# Changing a minibinder's interface with a DUF2867 protein

The target was a DUF2867 domain-containing protein from Acetobacter orientalis. Its site comprised two largely hydrophobic helical stretches and neighboring loops.

Target sequence: MSPSGGTVMLRTPPYLPSFQFHEAHELTCAGNPQQLLQAILTQNLRQDPLIGFFMALRERVPGIFLRRKPPQNTAAAPNPFGLDNFTRLETTPTHMTLGLVGRFWRPTFGLYPIADLSAFKAFNTPGIAKLVLTFEVEPAPKHTVKLATQTWVYCPDTATRFKMQLYWALIRPASGLIRRRILALAAKQARTTRPL

Starting 80-residue minibinder: HHLSPSGRRRLLYRLFRAFAFTMGILAALDGDDAEVRRFARAFGVDVDALRAFRDNGARMSGRDQMRSFRRLFAQAMRRV

Structure prediction before any mutation:
Amino acid sequence: MSPSGGTVMLRTPPYLPSFQFHEAHELTCAGNPQQLLQAILTQNLRQDPLIGFFMALRERVPGIFLRRKPPQNTAAAPNPFGLDNFTRLETTPTHMTLGLVGRFWRPTFGLYPIADLSAFKAFNTPGIAKLVLTFEVEPAPKHTVKLATQTWVYCPDTATRFKMQLYWALIRPASGLIRRRILALAAKQARTTRPL
Amino acid sequence: HHLSPSGRRRLLYRLFRAFAFTMGILAALDGDDAEVRRFARAFGVDVDALRAFRDNGARMSGRDQMRSFRRLFAQAMRRV
């Protein structure tokens, strides 16, 4: 029996001075922490049909209604739900913390490359948001584990917060579905990848 | 819940229009007056209210930002 109801409890965002936006998702599954975290790291979310459809739609809508041409020379637009553009800030056997920096409300996300944890912590530029994404695995009853993810977003100024407020309101239903899908795919992959 | 085929198409169009409005307003917030007028005309929203939202929205509280957005959104959806 869990004393606190079995909720993963990251109480404050790692490596951010504050935050204005937060979401959390979890599921219970079989597998061990290393298998689950590795399955998350190796997912190819660009080929997922639900995520791909959402990304294609969001890139093209401004052009349809505002008569803007689609972005050229951005064939591999960054995917903020995929992990290949994130900076790995911290990794242990049971959790990982990832950072992302950009203008997430823009069609191409406006990502800025960040080399490491030190650069991530030092980055604080008006107009640009910072995001921390975590995955954590902890024990659960009956030989299962709880796989959890949390996202925090920090906006350094009011103009950034204004745009993120509108964007967050739009993407919360889709982001929730996508985050739950990421966890479910990792759990499925861990079941089919036997430990050695 | 059972919708007719025309009811299902109407629901899907309304969902697409809601998504398009929200993504389009983010683009219009970075746009000039011509883009604001085009967006307002395309969605049937008050152009002066949209321009004021673009120009003053960042100084509003988060509650007032969402209230103003909801008013514009309601205008966009009232004829769909």

One target stretch ran from L57 to L66, with R68 in a loop beyond it. The other ran from T158 to L170, near loop residues W105 and R106.

All structures and effects were computed rather than measured, by comparing predicted interfaces. Each mutant was built on, and judged against, the best design so far, called the incumbent.

## 1. E35Q + Q65Y

E35Q + Q65Y left predicted affinity about the same. In binder helix 2, Q35 gave up the salt bridge to target R68, while in helix 4, Y65 lay against target F162 as glutamine had. The bridge therefore seemed dispensable in this pairing.

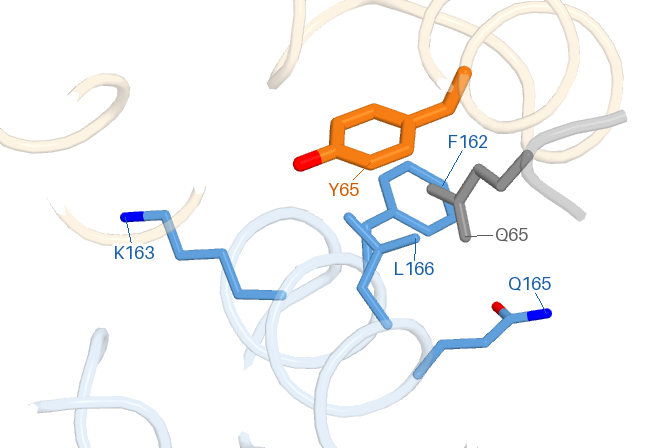
Q65Y is shown near target F162, K163, Q165 and L166, with the old side chain gray, the new one orange and target residues blue. In every panel, a dashed line is a polar contact in that particular model; only those that persist from model to model count as bonds in the text.

## 2. E35W + Q65W

With E35W + Q65W, predicted affinity fell. Binder W35 traded the salt bridge for packing against target L66 and R68, and W65 spread across target F162, K163 and L166. The binder shifted, perhaps to accommodate two bulky rings, and its D30 switched salt-bridge partners from target K163 to R106.

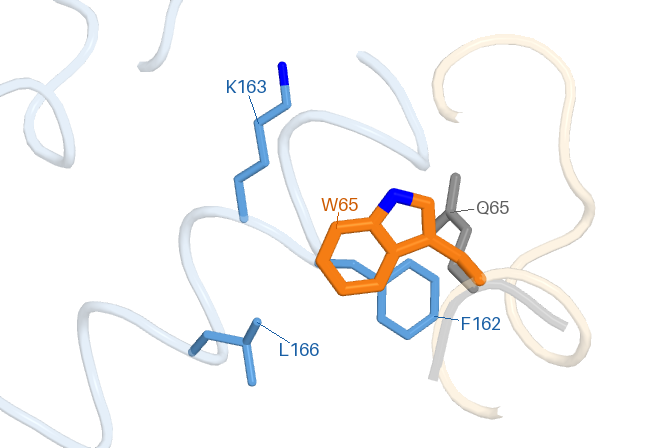
Q65W is shown with target F162, K163 and L166, the old binder overlaid on the new pose.

## 3. R38V + Q65W

R38V + Q65W ranked level with the incumbent. In binder helix 2, V38 only grazed the target, like the arginine before it. W65 reached target A159, F162, K163 and L166 as the pose moved, but broader contact brought no net gain.

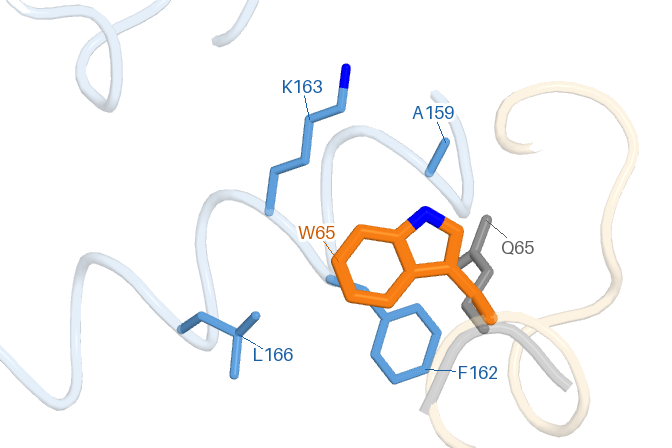
Q65W appears beside target A159, F162, K163 and L166, the old binder overlaid on the new pose.

## 4. D30F

Predicted affinity decreased sharply with D30F. The aspartate in binder helix 1 had formed a salt bridge with target K163, whereas phenylalanine merely rested against that lysine. This lone change suggested that nonpolar contact could not replace charge pairing here.

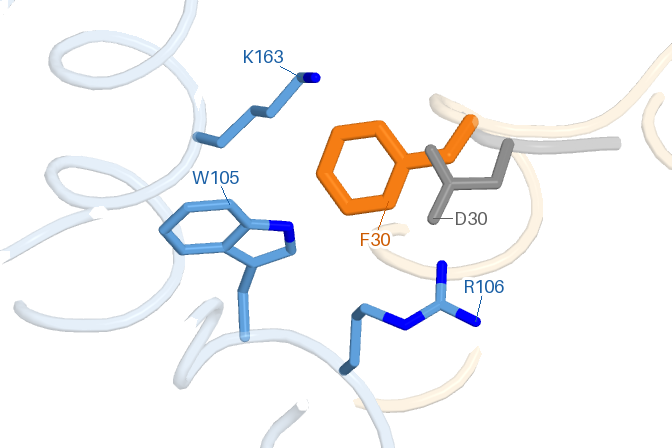
D30F is shown with target W105, R106 and K163.

## 5. D30P + F53R

D30P + F53R ranked far lower. The changes removed the acid that paired with target K163 and a helix 3 ring that touched target F162 and L166. The mutant could not be placed reliably, so its contacts were unknown. Proline may have disturbed helix 1, and arginine may have suited the nonpolar patch poorly.

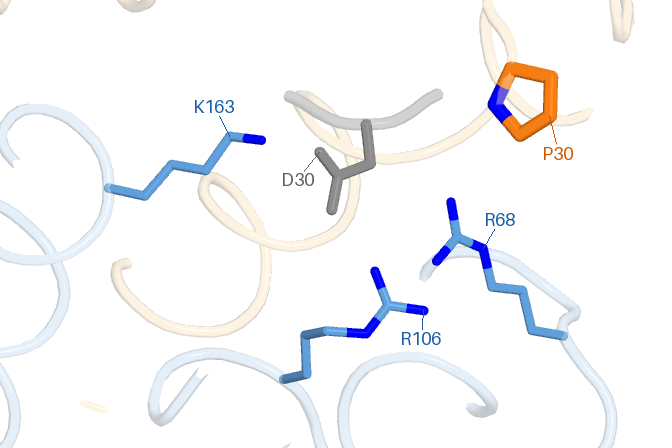
D30P is overlaid on the earlier design's pose, near target R68, R106 and K163.

## 6. D30Q + G31Q

D30Q + G31Q was predicted to be harmful. Binder Q30 leaned on target R106 instead of bridging to K163, and loop position 31 lost its faint contact with target R68. Polarity without charge was probably insufficient at position 30, although losing the flexible glycine could also have mattered.

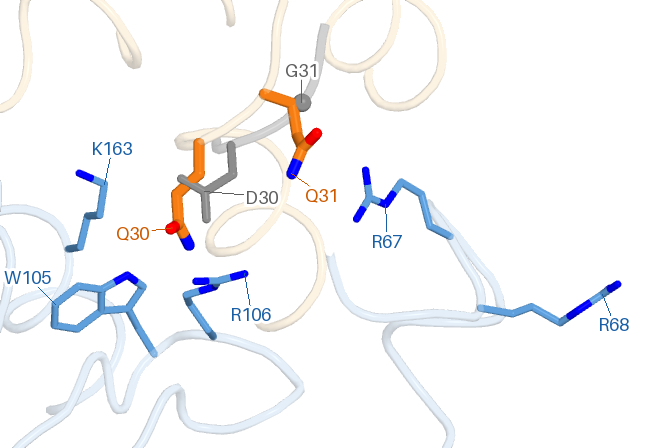
D30Q + G31Q appears with target R67, R68, W105, R106 and K163.

## 7. L26R + R38L

L26R + R38L made predicted affinity fall steeply. In binder helix 1, L26 had nestled among target W105, K163, L166 and Y167, whereas binder R38 was peripheral. No dependable binding arrangement emerged. Burying a charge near target K163 was a plausible cause, though neither change was tested alone.

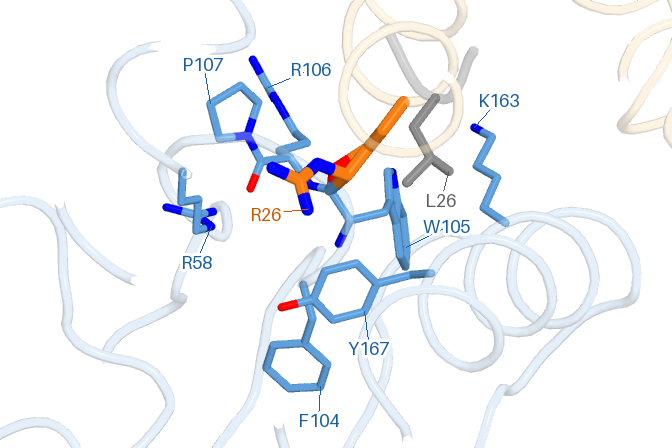
L26R is shown among target R58, F104, W105, R106, P107, K163 and Y167.

## 8. L26Y + F39E

L26Y + F39E was predicted to be harmless, but no better. Binder Y26 kept leucine's neighbors and added hydrogen bonds to the backbone of target K163 and Y167, suggesting room for an uncharged ring. In helix 2, E39 lost most of phenylalanine's contact with target L66, so the effects may have canceled.

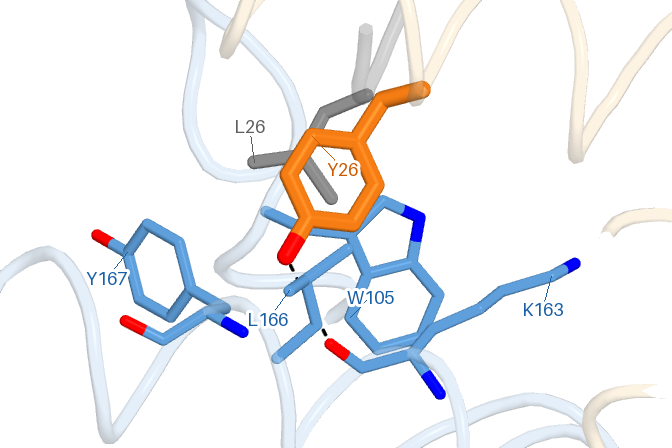
L26Y is drawn with target W105, K163, L166 and Y167.

## 9. A27G + Q65R

Predicted affinity held steady with A27G + Q65R. In binder helix 1, G27 lost a backbone hydrogen bond to target R68, while R65 still lay against target F162. That ring appeared to accept quite different side chains at binder position 65.

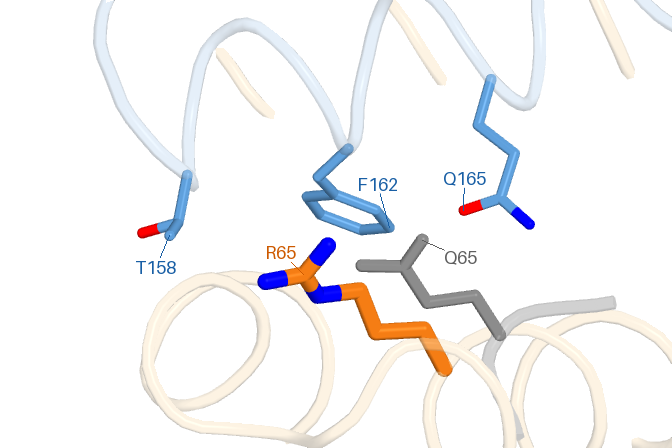
Q65R is shown near target T158, F162 and Q165.

## 10. A20K + A28S

A20K + A28S ranked about the same, leaving the starting design as incumbent. In binder helix 1, position 20 exchanged target F65 for I64, and position 28 lost a glancing contact with target L66. Both probably had enough solvent exposure for polar groups.

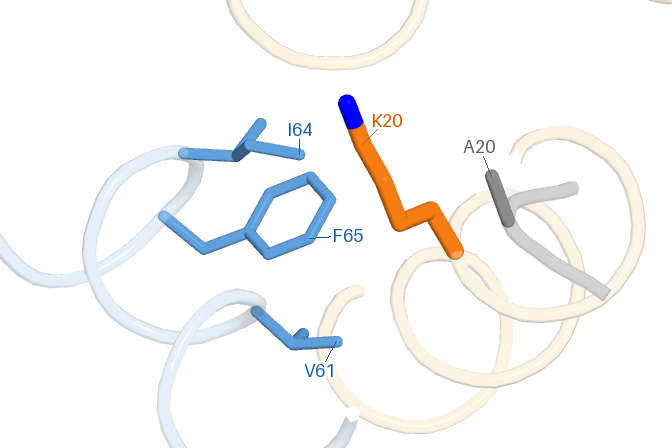
A20K appears beside target V61, I64 and F65.

## 11. F53L

With F53L, predicted affinity rose greatly, and this mutant became the incumbent. Phenylalanine in binder helix 3 had touched target F162 and L166, but leucine touched only F162. Elsewhere, binder D30 gained a hydrogen bond to target W105 and a salt bridge to R106. The smaller side chain may have let the binder settle better. However, mutants 8 and 10 gained the same bonds without benefit, so contacts did not fully explain the rise.

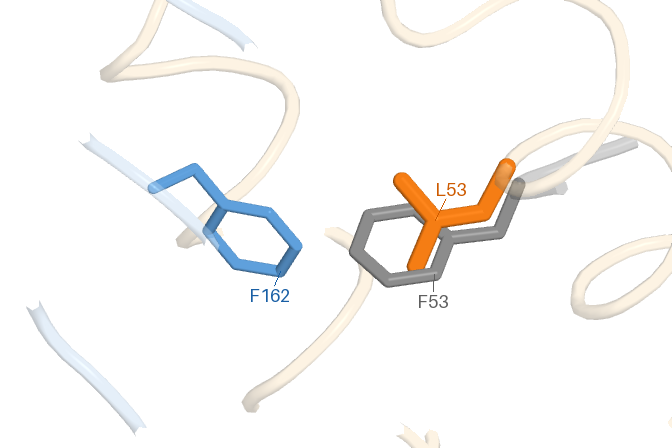
F53L is shown with target F162, the old binder overlaid on the new pose.

## 12. A28M + F39V

Adding A28M + F39V increased predicted affinity, and both changes were carried forward with F53L. Binder M28 made no lasting target contact, and V39 only brushed target L66, where phenylalanine had packed. Meanwhile, binder Y13, F16 and R17 gained contact with target F65. The benefit may have come indirectly from repacked helices, and neither change could be credited alone.

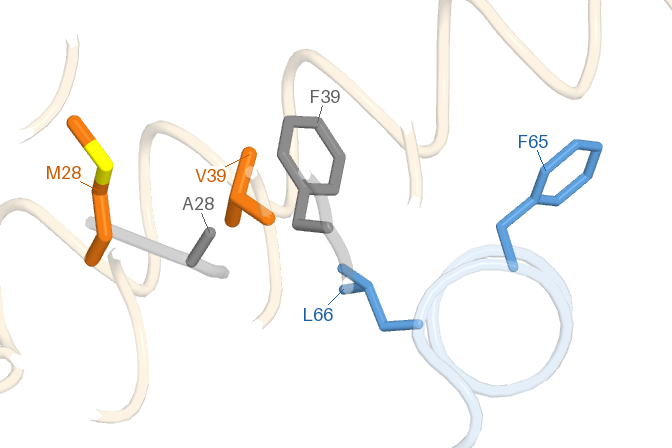
A28M + F39V is drawn with target F65 and L66.

## 13. D30W + Q65M

D30W + Q65M ranked lower than the new incumbent. Binder W30 lay against target R103, W105 and R106, giving up the hydrogen bond to W105 and salt bridges to R106 and K163. Binder M65 kept target F162 and added T158. The lost acid was the likelier cause, given the earlier replacements of D30.

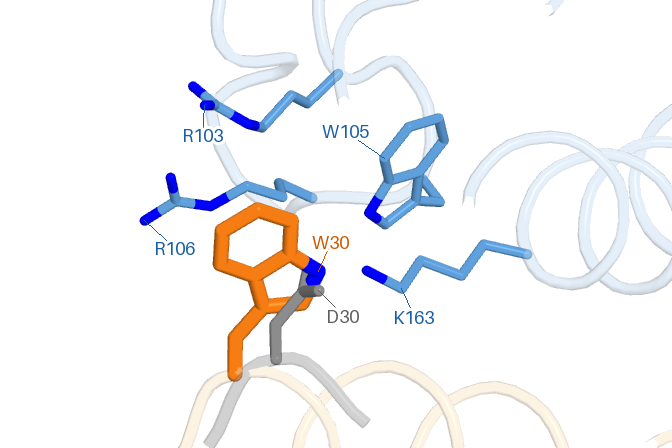
D30W appears with target R103, W105, R106 and K163.

## 14. A27E

A27E made no clear difference to predicted affinity and was not kept. The binder's glutamate formed a salt bridge with target R68, which alanine had scarcely reached. The cost of shedding water may have offset the attraction.

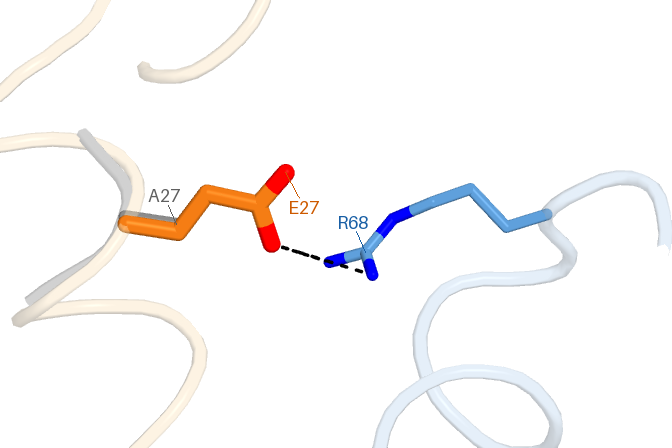
A27E is shown beside target R68.

## 15. R17I + G24L

Predicted affinity decreased with R17I + G24L, both in binder helix 1. L24 met target V61, P62, F65 and L66, where glycine had only skimmed L66, but binder positions 13 and 17 lost target F65. Leucine may have crowded a close approach between helices, or arginine's long side chain may have been missed.

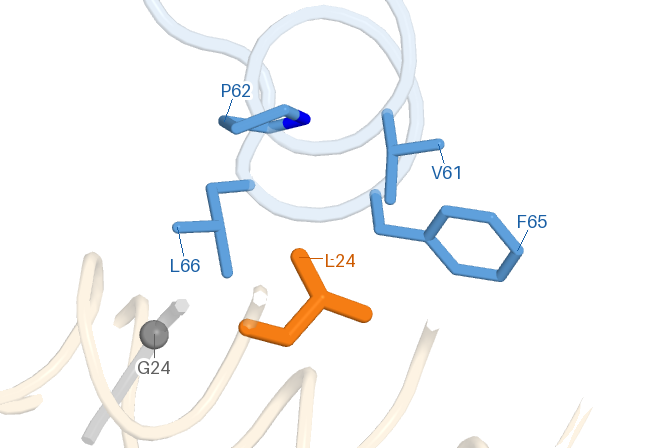
G24L is drawn among target V61, P62, F65 and L66.

## The final design and what the target wants

The best design was mutant 12, carrying A28M + F39V + F53L. It ranked far higher than the start, with a confidently predicted interface.

Final sequence: HHLSPSGRRRLLYRLFRAFAFTMGILAMLDGDDAEVRRVARAFGVDVDALRALRDNGARMSGRDQMRSFRRLFAQAMRRV

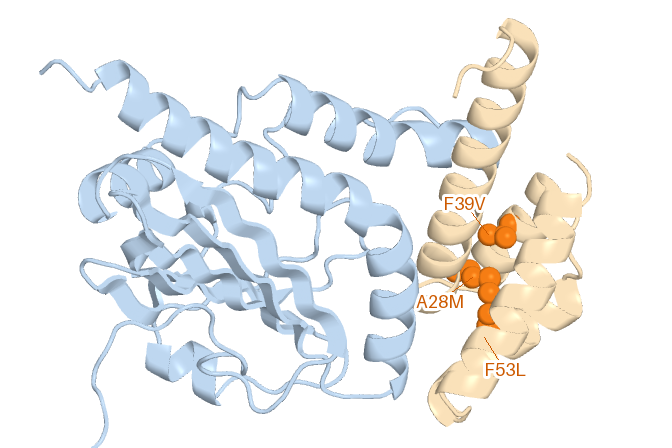
The final complex is shown with the target pale blue, the binder pale orange and the A28M + F39V + F53L side chains as orange spheres.

The predictions favored a largely hydrophobic face on binder helix 1. Its Y13, F16, R17 and A20 gathered around target F65, while its F19, T22 and M23 covered target L170. Binder position 26 suited a large uncharged residue, leucine or possibly tyrosine. The clearest preference was for aspartate at 30, facing target W105, R106 and K163.

Binder L53, M66 and F69 supplied nonpolar contact with target F162, with leucine preferred to phenylalanine at 53. Methionine at 28 and valine at 39 were favored as a pair, position 65 was fairly permissive, and salt bridges to target R68 seemed optional. The predictions argued against replacing binder D30 and, less certainly because the changes came in pairs, against arginine at 26 or 53, tryptophans at both 35 and 65, and R17I + G24L.